Sequence changes in a nanobody against a TfoX N-terminal domain-containing protein

The target was a TfoX N-terminal domain-containing protein from Gemmatimonadota.

Target sequence, possibly a single domain of the protein: MALAHRRNDAYQVVRAAILAMPLVTTKRMFGADAFFTGNRMFAFLFDEAIVLKLPETERQDVLDTRQAKPFLTPDQSAFGRWVETPILGSEAASRSIRLAAAAHALARSPQHDGPRKRRRLSRRRAVAVE

Starting nanobody, numbered sequentially and not by an antibody scheme: QVKLEESGGGLVQAGGSLRLSCAASERTFSIVLMAWFRQAPGAEREFVAVIMMGDDDTYYADSVKGRFTISRDNAKVTVYLQMNNLKREDTAVYFCAVLQRRRVGRRVERYDYWGQGTQVTVSS

Predicted starting complex, target first:
Amino acid sequence: MALAHRRNDAYQVVRAAILAMPLVTTKRMFGADAFFTGNRMFAFLFDEAIVLKLPETERQDVLDTRQAKPFLTPDQSAFGRWVETPILGSEAASRSIRLAAAAHALARSPQHDGPRKRRRLSRRRAVAVE
Amino acid sequence: QVKLEESGGGLVQAGGSLRLSCAASERTFSIVLMAWFRQAPGAEREFVAVIMMGDDDTYYADSVKGRFTISRDNAKVTVYLQMNNLKREDTAVYFCAVLQRRRVGRRVERYDYWGQGTQVTVSS
């Protein structure tokens, strides 16, 4: 695994906070840090954003309040419970850590996590992702 | 940068099965989703299936759900499409795509990379 990846304060703070959660392991996957508890990935972290799998009620809340955007399939549909949120800035980093804790808790739960039926809920196509 | 190589296409009778493969050659970029699309003659390219490369979460077009299965081998950066109970309307060129992120100036944009395609032909 390459040791050199982008190093910025927000990235390192968010990464450290996630690794401090119970029973978390990390794997460098395709240029991002992926975080697991057991065999379940619950987050992957880029230099400027984090992608998280949230409980549905919290997912809806962060989308409704525009704290996060849906993580999109190639046909511009929402990919299950996955959302994306920026990490740059102290408020964004703190929010990202809170949301990562929720994703971690979901991944720790014994709930059935079956695939959601995917429809084109978004009207946007070829939208750039920030 | 990312080079995708599809394989496994061919001619098959209706009701038959095929397994497509797509291998990605570059591992230094963030490849988080790999997907299959298809394009029939005279039609627009349509989505078939997608998989999260760090998770087994999948999503399928309604037209293939229950018949097609996408899977991955992260060590090889490869995805597969198992196509069962093939129908004449499944005839198309099948394309592998990856979704990755690249910095363009001060923005991070999602770029899709596409393979050359592999032909699947389902005979009556």

All structures were computed, and the effect of each change was judged from those predictions, with nothing measured.

The first mutant, A35V + R103Y, left the modelled interaction about as strong as before. In CDR1, A35 had no steady partner, whereas valine reached the target's P74. In CDR3, R103 had formed a salt bridge with target E48; tyrosine instead lay against target F46, E48 and A49 and hydrogen-bonded to E84. The pose shifted, separating binder V32 from target F71 and breaking the salt bridge from binder R101 to target E48. Gains and losses may have cancelled, and the starting sequence remained the working design.

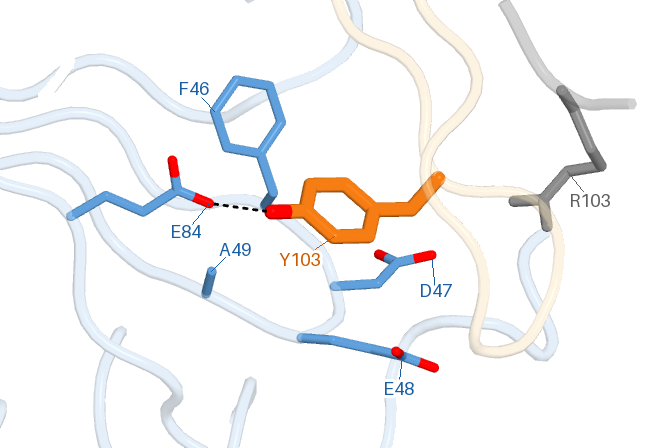
R103Y near target F46, E48, A49 and E84, with the old binder laid onto the new pose, the old side chain gray, the new one orange and target residues blue. These views use one predicted model apiece and draw its polar contacts as dashes; some don't hold up in repeat predictions, and the text doesn't count them.

F29W + R110F weakened the modelled interaction. F29 in CDR1 had only grazed target F30 and G31, while R110 in CDR3 had hydrogen-bonded to the backbone of target L72 and T73. The mutant could not be placed reliably on the target. A phenylalanine side chain cannot make those hydrogen bonds, which may explain the loss, although the bulkier tryptophan could also have contributed.

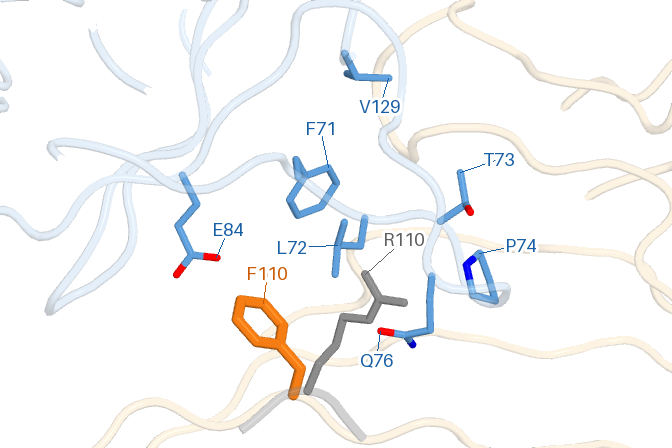
R110F with target residues including F71, L72, T73 and E84.

With M52E, the modelled interaction became weaker. This CDR2 methionine had nestled among the target's M41, F44, F71, F79 and W82, and the glutamate version had no dependable pose. Burying a carboxylate among these largely aromatic side chains would probably cost it its water without supplying a compensating charge.

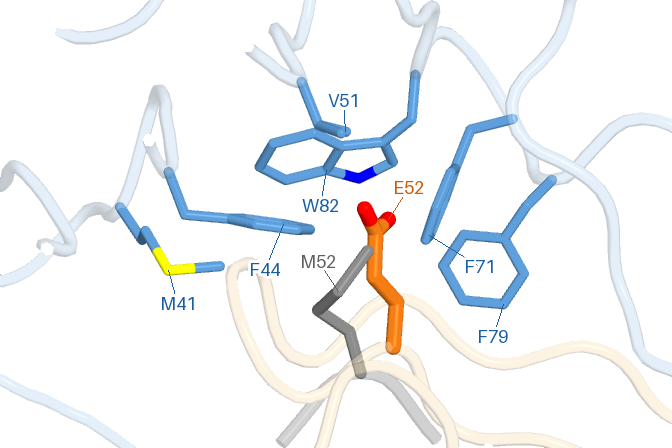
M52E laid onto the earlier design's pose, among target M41, F44, F71, F79 and W82.

D112I made the modelled interaction much stronger and gave a new working design. Neither aspartate nor isoleucine at this CDR3 position touched the target steadily, and the only new feature was binder R103 approaching the like-charged target R7. The contacts therefore did not explain the gain. An effect on the shape of the loop was one untested possibility.

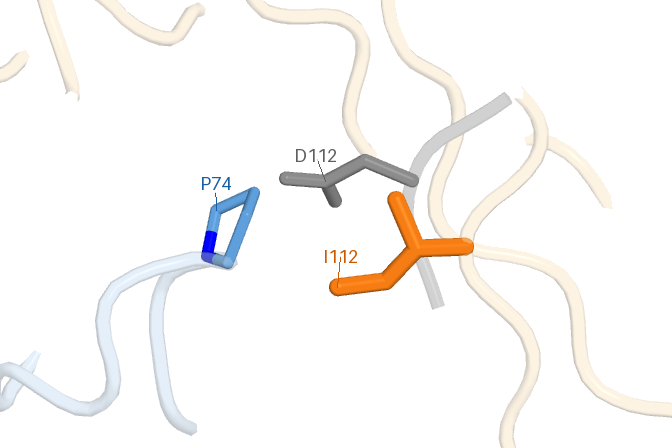
D112I shown with target P74.

I31L + D55Y produced a much weaker modelled interaction. In the working design, I31 of CDR1 rested on target F30 and shared a backbone hydrogen bond with it, while D55 of CDR2 formed a salt bridge with target K53 and touched W82. No trustworthy pose emerged for the mutant. Tyrosine removed a charge and added bulk, and leucine might have disturbed the backbone pairing, but their effects could not be separated.

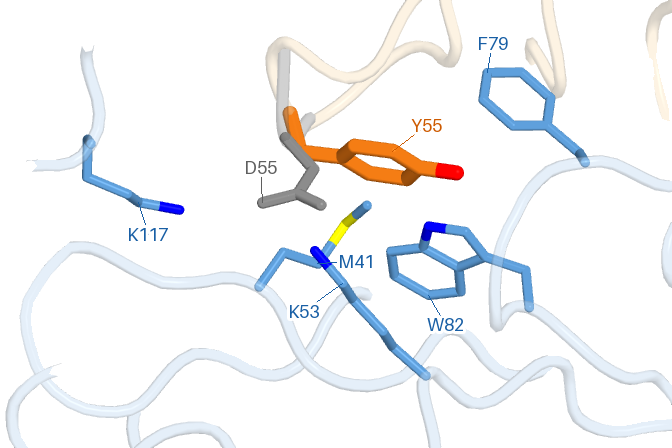
D55Y laid onto the earlier design's pose, near target M41, K53, F79 and W82.

The modelled interaction weakened with M53V in CDR2. Both methionine and valine lay against target F30, so no lost partner accounted for the result. The short, branched valine may have covered the ring less well than a long, flexible side chain.

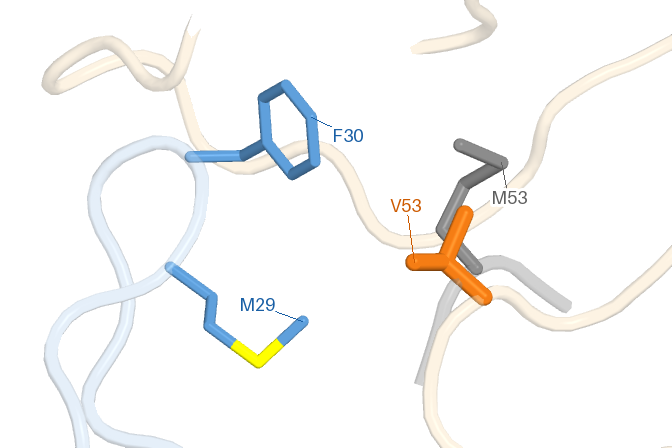
M53V beside target M29 and F30.

F29L + R101M strengthened the modelled interaction, and both changes joined D112I in the working design. Where binder F29 had only brushed the target, L29 made a backbone-to-backbone hydrogen bond with target F30, replacing one from binder S30. In CDR3, R101 had touched target F46 and paired with E84; methionine gave up that salt bridge, kept F46 and added target F71. A nonpolar side chain plausibly suited these rings, though neither change was tested alone. As the pose shifted, binder V32 reached target F30, binder F37 met target D75, and binder D55 hydrogen-bonded to the backbone of target M41. Binder F47 and V50 lost their respective contacts with target D75 and P74.

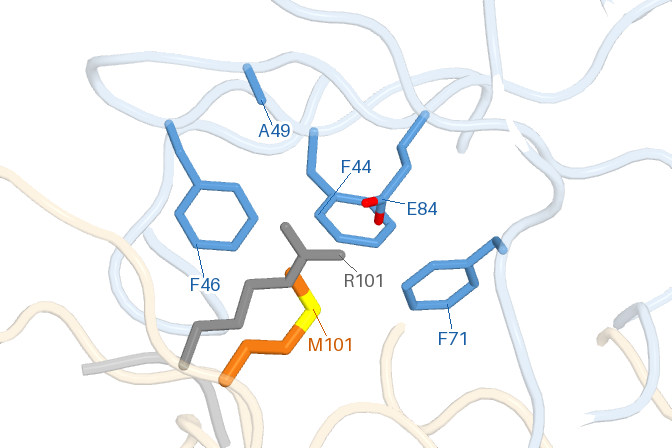
R101M with target F44, F46, F71 and E84.

I31V + R106Y made no appreciable difference to the modelled interaction and was not kept. Binder position 31 now barely reached target F30 with either side chain. In CDR3, R106 had leaned on target H5, and tyrosine leaned on target R7 instead, apparently an even trade near the target's N terminus.

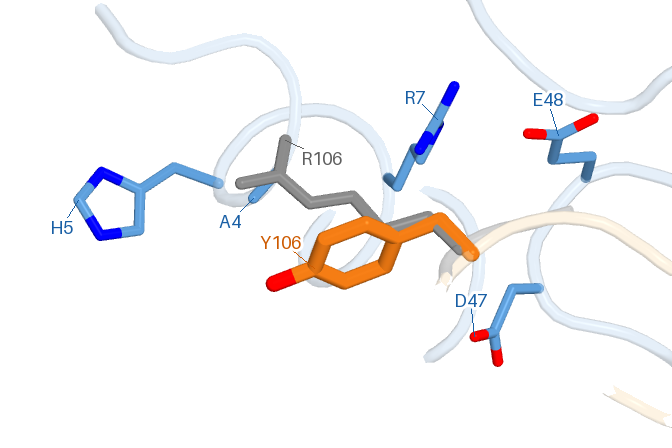
R106Y near target H5, R7, D47 and E48.

After S30D + G54V, the modelled interaction was weaker. Binder position 30 skimmed target F30 as either serine or aspartate. In CDR2, valine pressed against target M29, F30, F36 and M41, which glycine had scarcely touched. The pose moved, bringing binder L33, F47 and R103 to target P74, S77 and the G31 backbone, respectively. However, binder L29 lost its backbone bond to target F30, and binder L33 left target F71. Filling the space beside the glycine may have displaced more useful contacts, though the new aspartate could not be excluded as a cause.

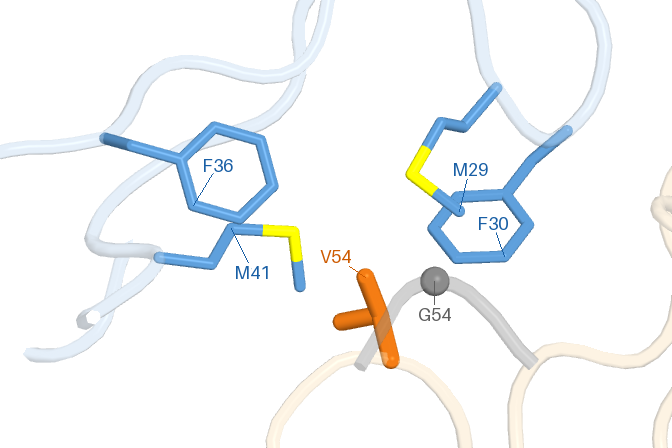
G54V among target M29, F30, F36 and M41.

M101L left the modelled strength essentially unchanged. Leucine lay against target F46 and F71 just as methionine had, suggesting that either medium-sized hydrophobic side chain suited this patch. The working design kept methionine.

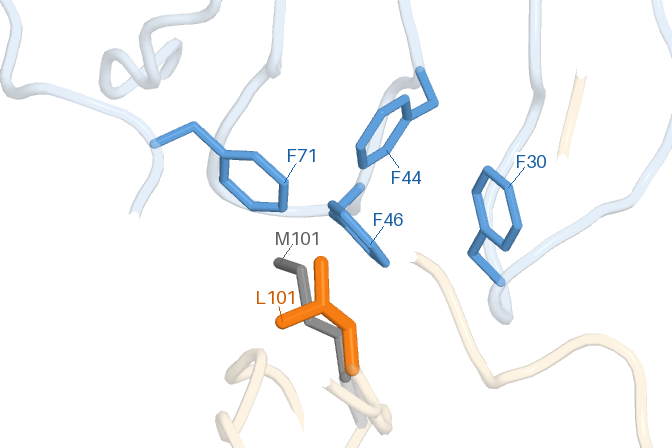
M101L with target F30, F44, F46 and F71.

The modelled interaction held level with D56N. Neither residue at this CDR2 position had a lasting contact with the target, so the charge seemed to matter little. The change was not carried forward.

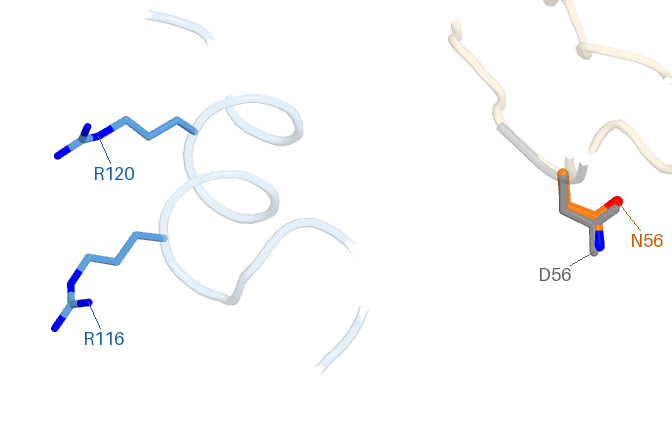
D56N shown with target R116 and R120.

R106A + R110I sharply weakened the modelled interaction. Binder R106 had rested against target H5, and binder R110 by now formed a salt bridge with target E84. Without them, the prediction settled on no reliable pose. Position 106 had already accepted tyrosine, whereas both mutants that replaced R110 had fared worse. That made R110 the likelier cause, although it was never changed alone.

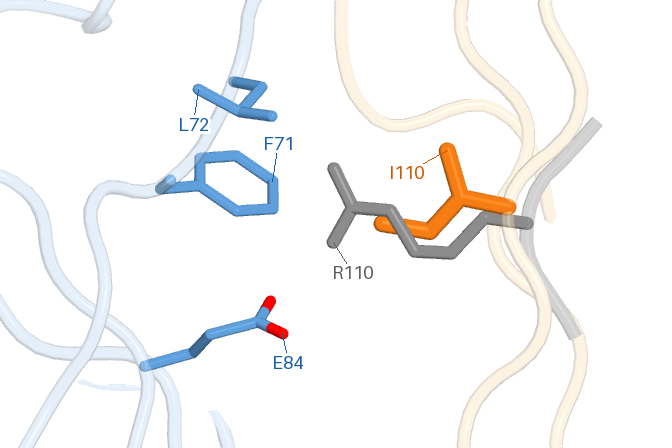
R110I laid onto the earlier design's pose, with target F71, L72 and E84.

I31R + V98F gave a weaker modelled interaction. Before and after, binder position 31 made only glancing contact with target F30, as did CDR3 position 98 with target P74. The visible loss was elsewhere, in the backbone hydrogen bond between binder L29 and target F30. One or both of the larger side chains may have nudged CDR1 out of alignment.

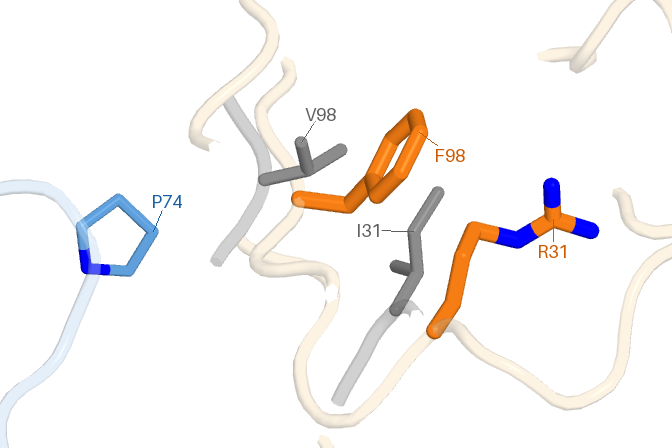
I31R + V98F shown with target P74.

With L29D + R103Q, the modelled interaction grew stronger, and both changes entered the working design. Binder D29 kept the backbone bond to target F30, which evidently did not require a hydrophobic side chain. Binder R103 had formed a salt bridge with target D47 but also sat near the positive target R28. Glutamine lay against target F46 and D47 and hydrogen-bonded to the D47 backbone, while binder V108 gained contact with target E48. Relieving repulsion while keeping a polar link may have helped, but the gain belonged to the pair.

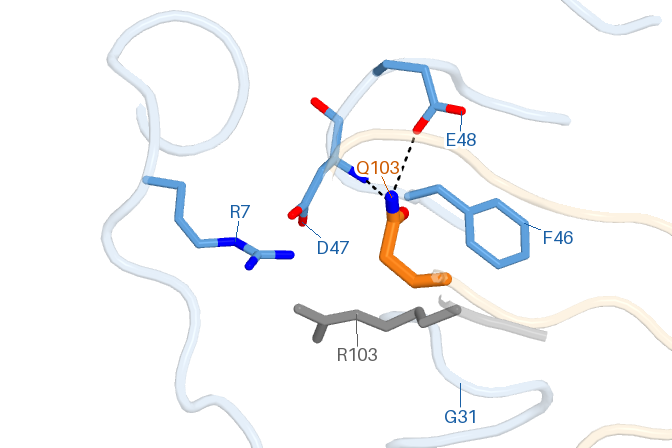
R103Q near target R7, F46, D47 and E48.

D55M + R106H neither strengthened nor weakened the modelled interaction noticeably, and was set aside. Binder M55 touched target M41 and W82 but lacked the aspartate's hydrogen bond to the M41 backbone. Binder H106 settled against target R7 and E48, which arginine had only grazed, and hydrogen-bonded to target D47. Meanwhile, binder M52 lost target M41 and binder V108 lost target E48, perhaps offsetting the additions.

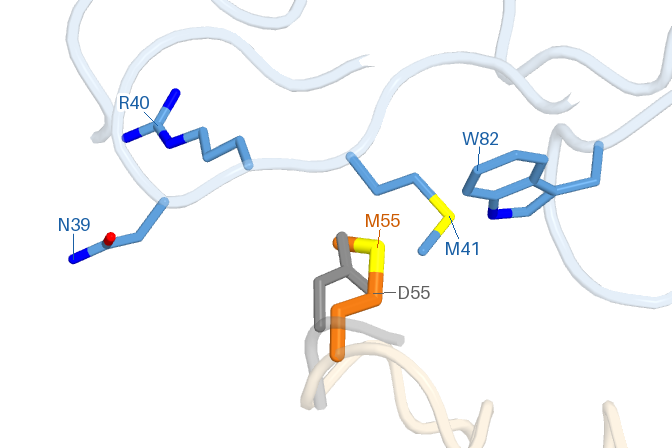
D55M beside target N39, R40, M41 and W82.

The best design overall carried F29D + R101M + R103Q + D112I. Its interface was predicted with confidence, and its modelled interaction was much stronger than that of the starting nanobody.

Final sequence: QVKLEESGGGLVQAGGSLRLSCAASERTDSIVLMAWFRQAPGAEREFVAVIMMGDDDTYYADSVKGRFTISRDNAKVTVYLQMNNLKREDTAVYFCAVLQMRQVGRRVERYIYWGQGTQVTVSS

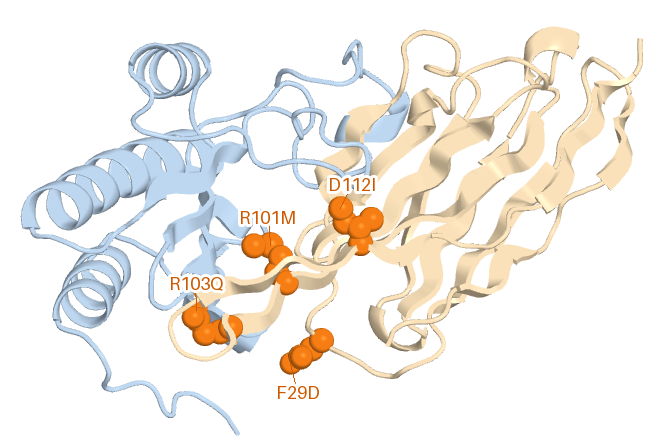
The whole final complex, with the target pale blue, the binder pale orange and side chains that differ from the start as orange spheres.

Taken together, the predictions favored hydrophobic side chains over the target's aromatic surface. Binder M52 sat among target F30, M41, F44, F79 and W82, with binder V32, L33, V50, Y59 and L99 covering the same patch and neighboring target F71. Methionine or leucine at binder position 101 suited target F46 and F71. Isoleucine was strongly preferred to aspartate at binder position 112, and in the final model it joined binder A97 and W114 around target P74, although that contact was not steady when the change was first made.

Around this core, the favored design held specific polar links: the backbone of binder position 29 to target F30, binder D55 to the target M41 backbone, binder D57 to target K53 and W82, neutral binder Q103 to the target D47 backbone, and binder R110 to target E84. Single changes argued against glutamate at binder position 52 and valine at 53. Paired changes argued, less directly, against hydrophobic replacements for R110, against I31L + D55Y, and against combinations that broke the CDR1 backbone bond. The predictions favored preserving these links over simply adding contacts with larger side chains.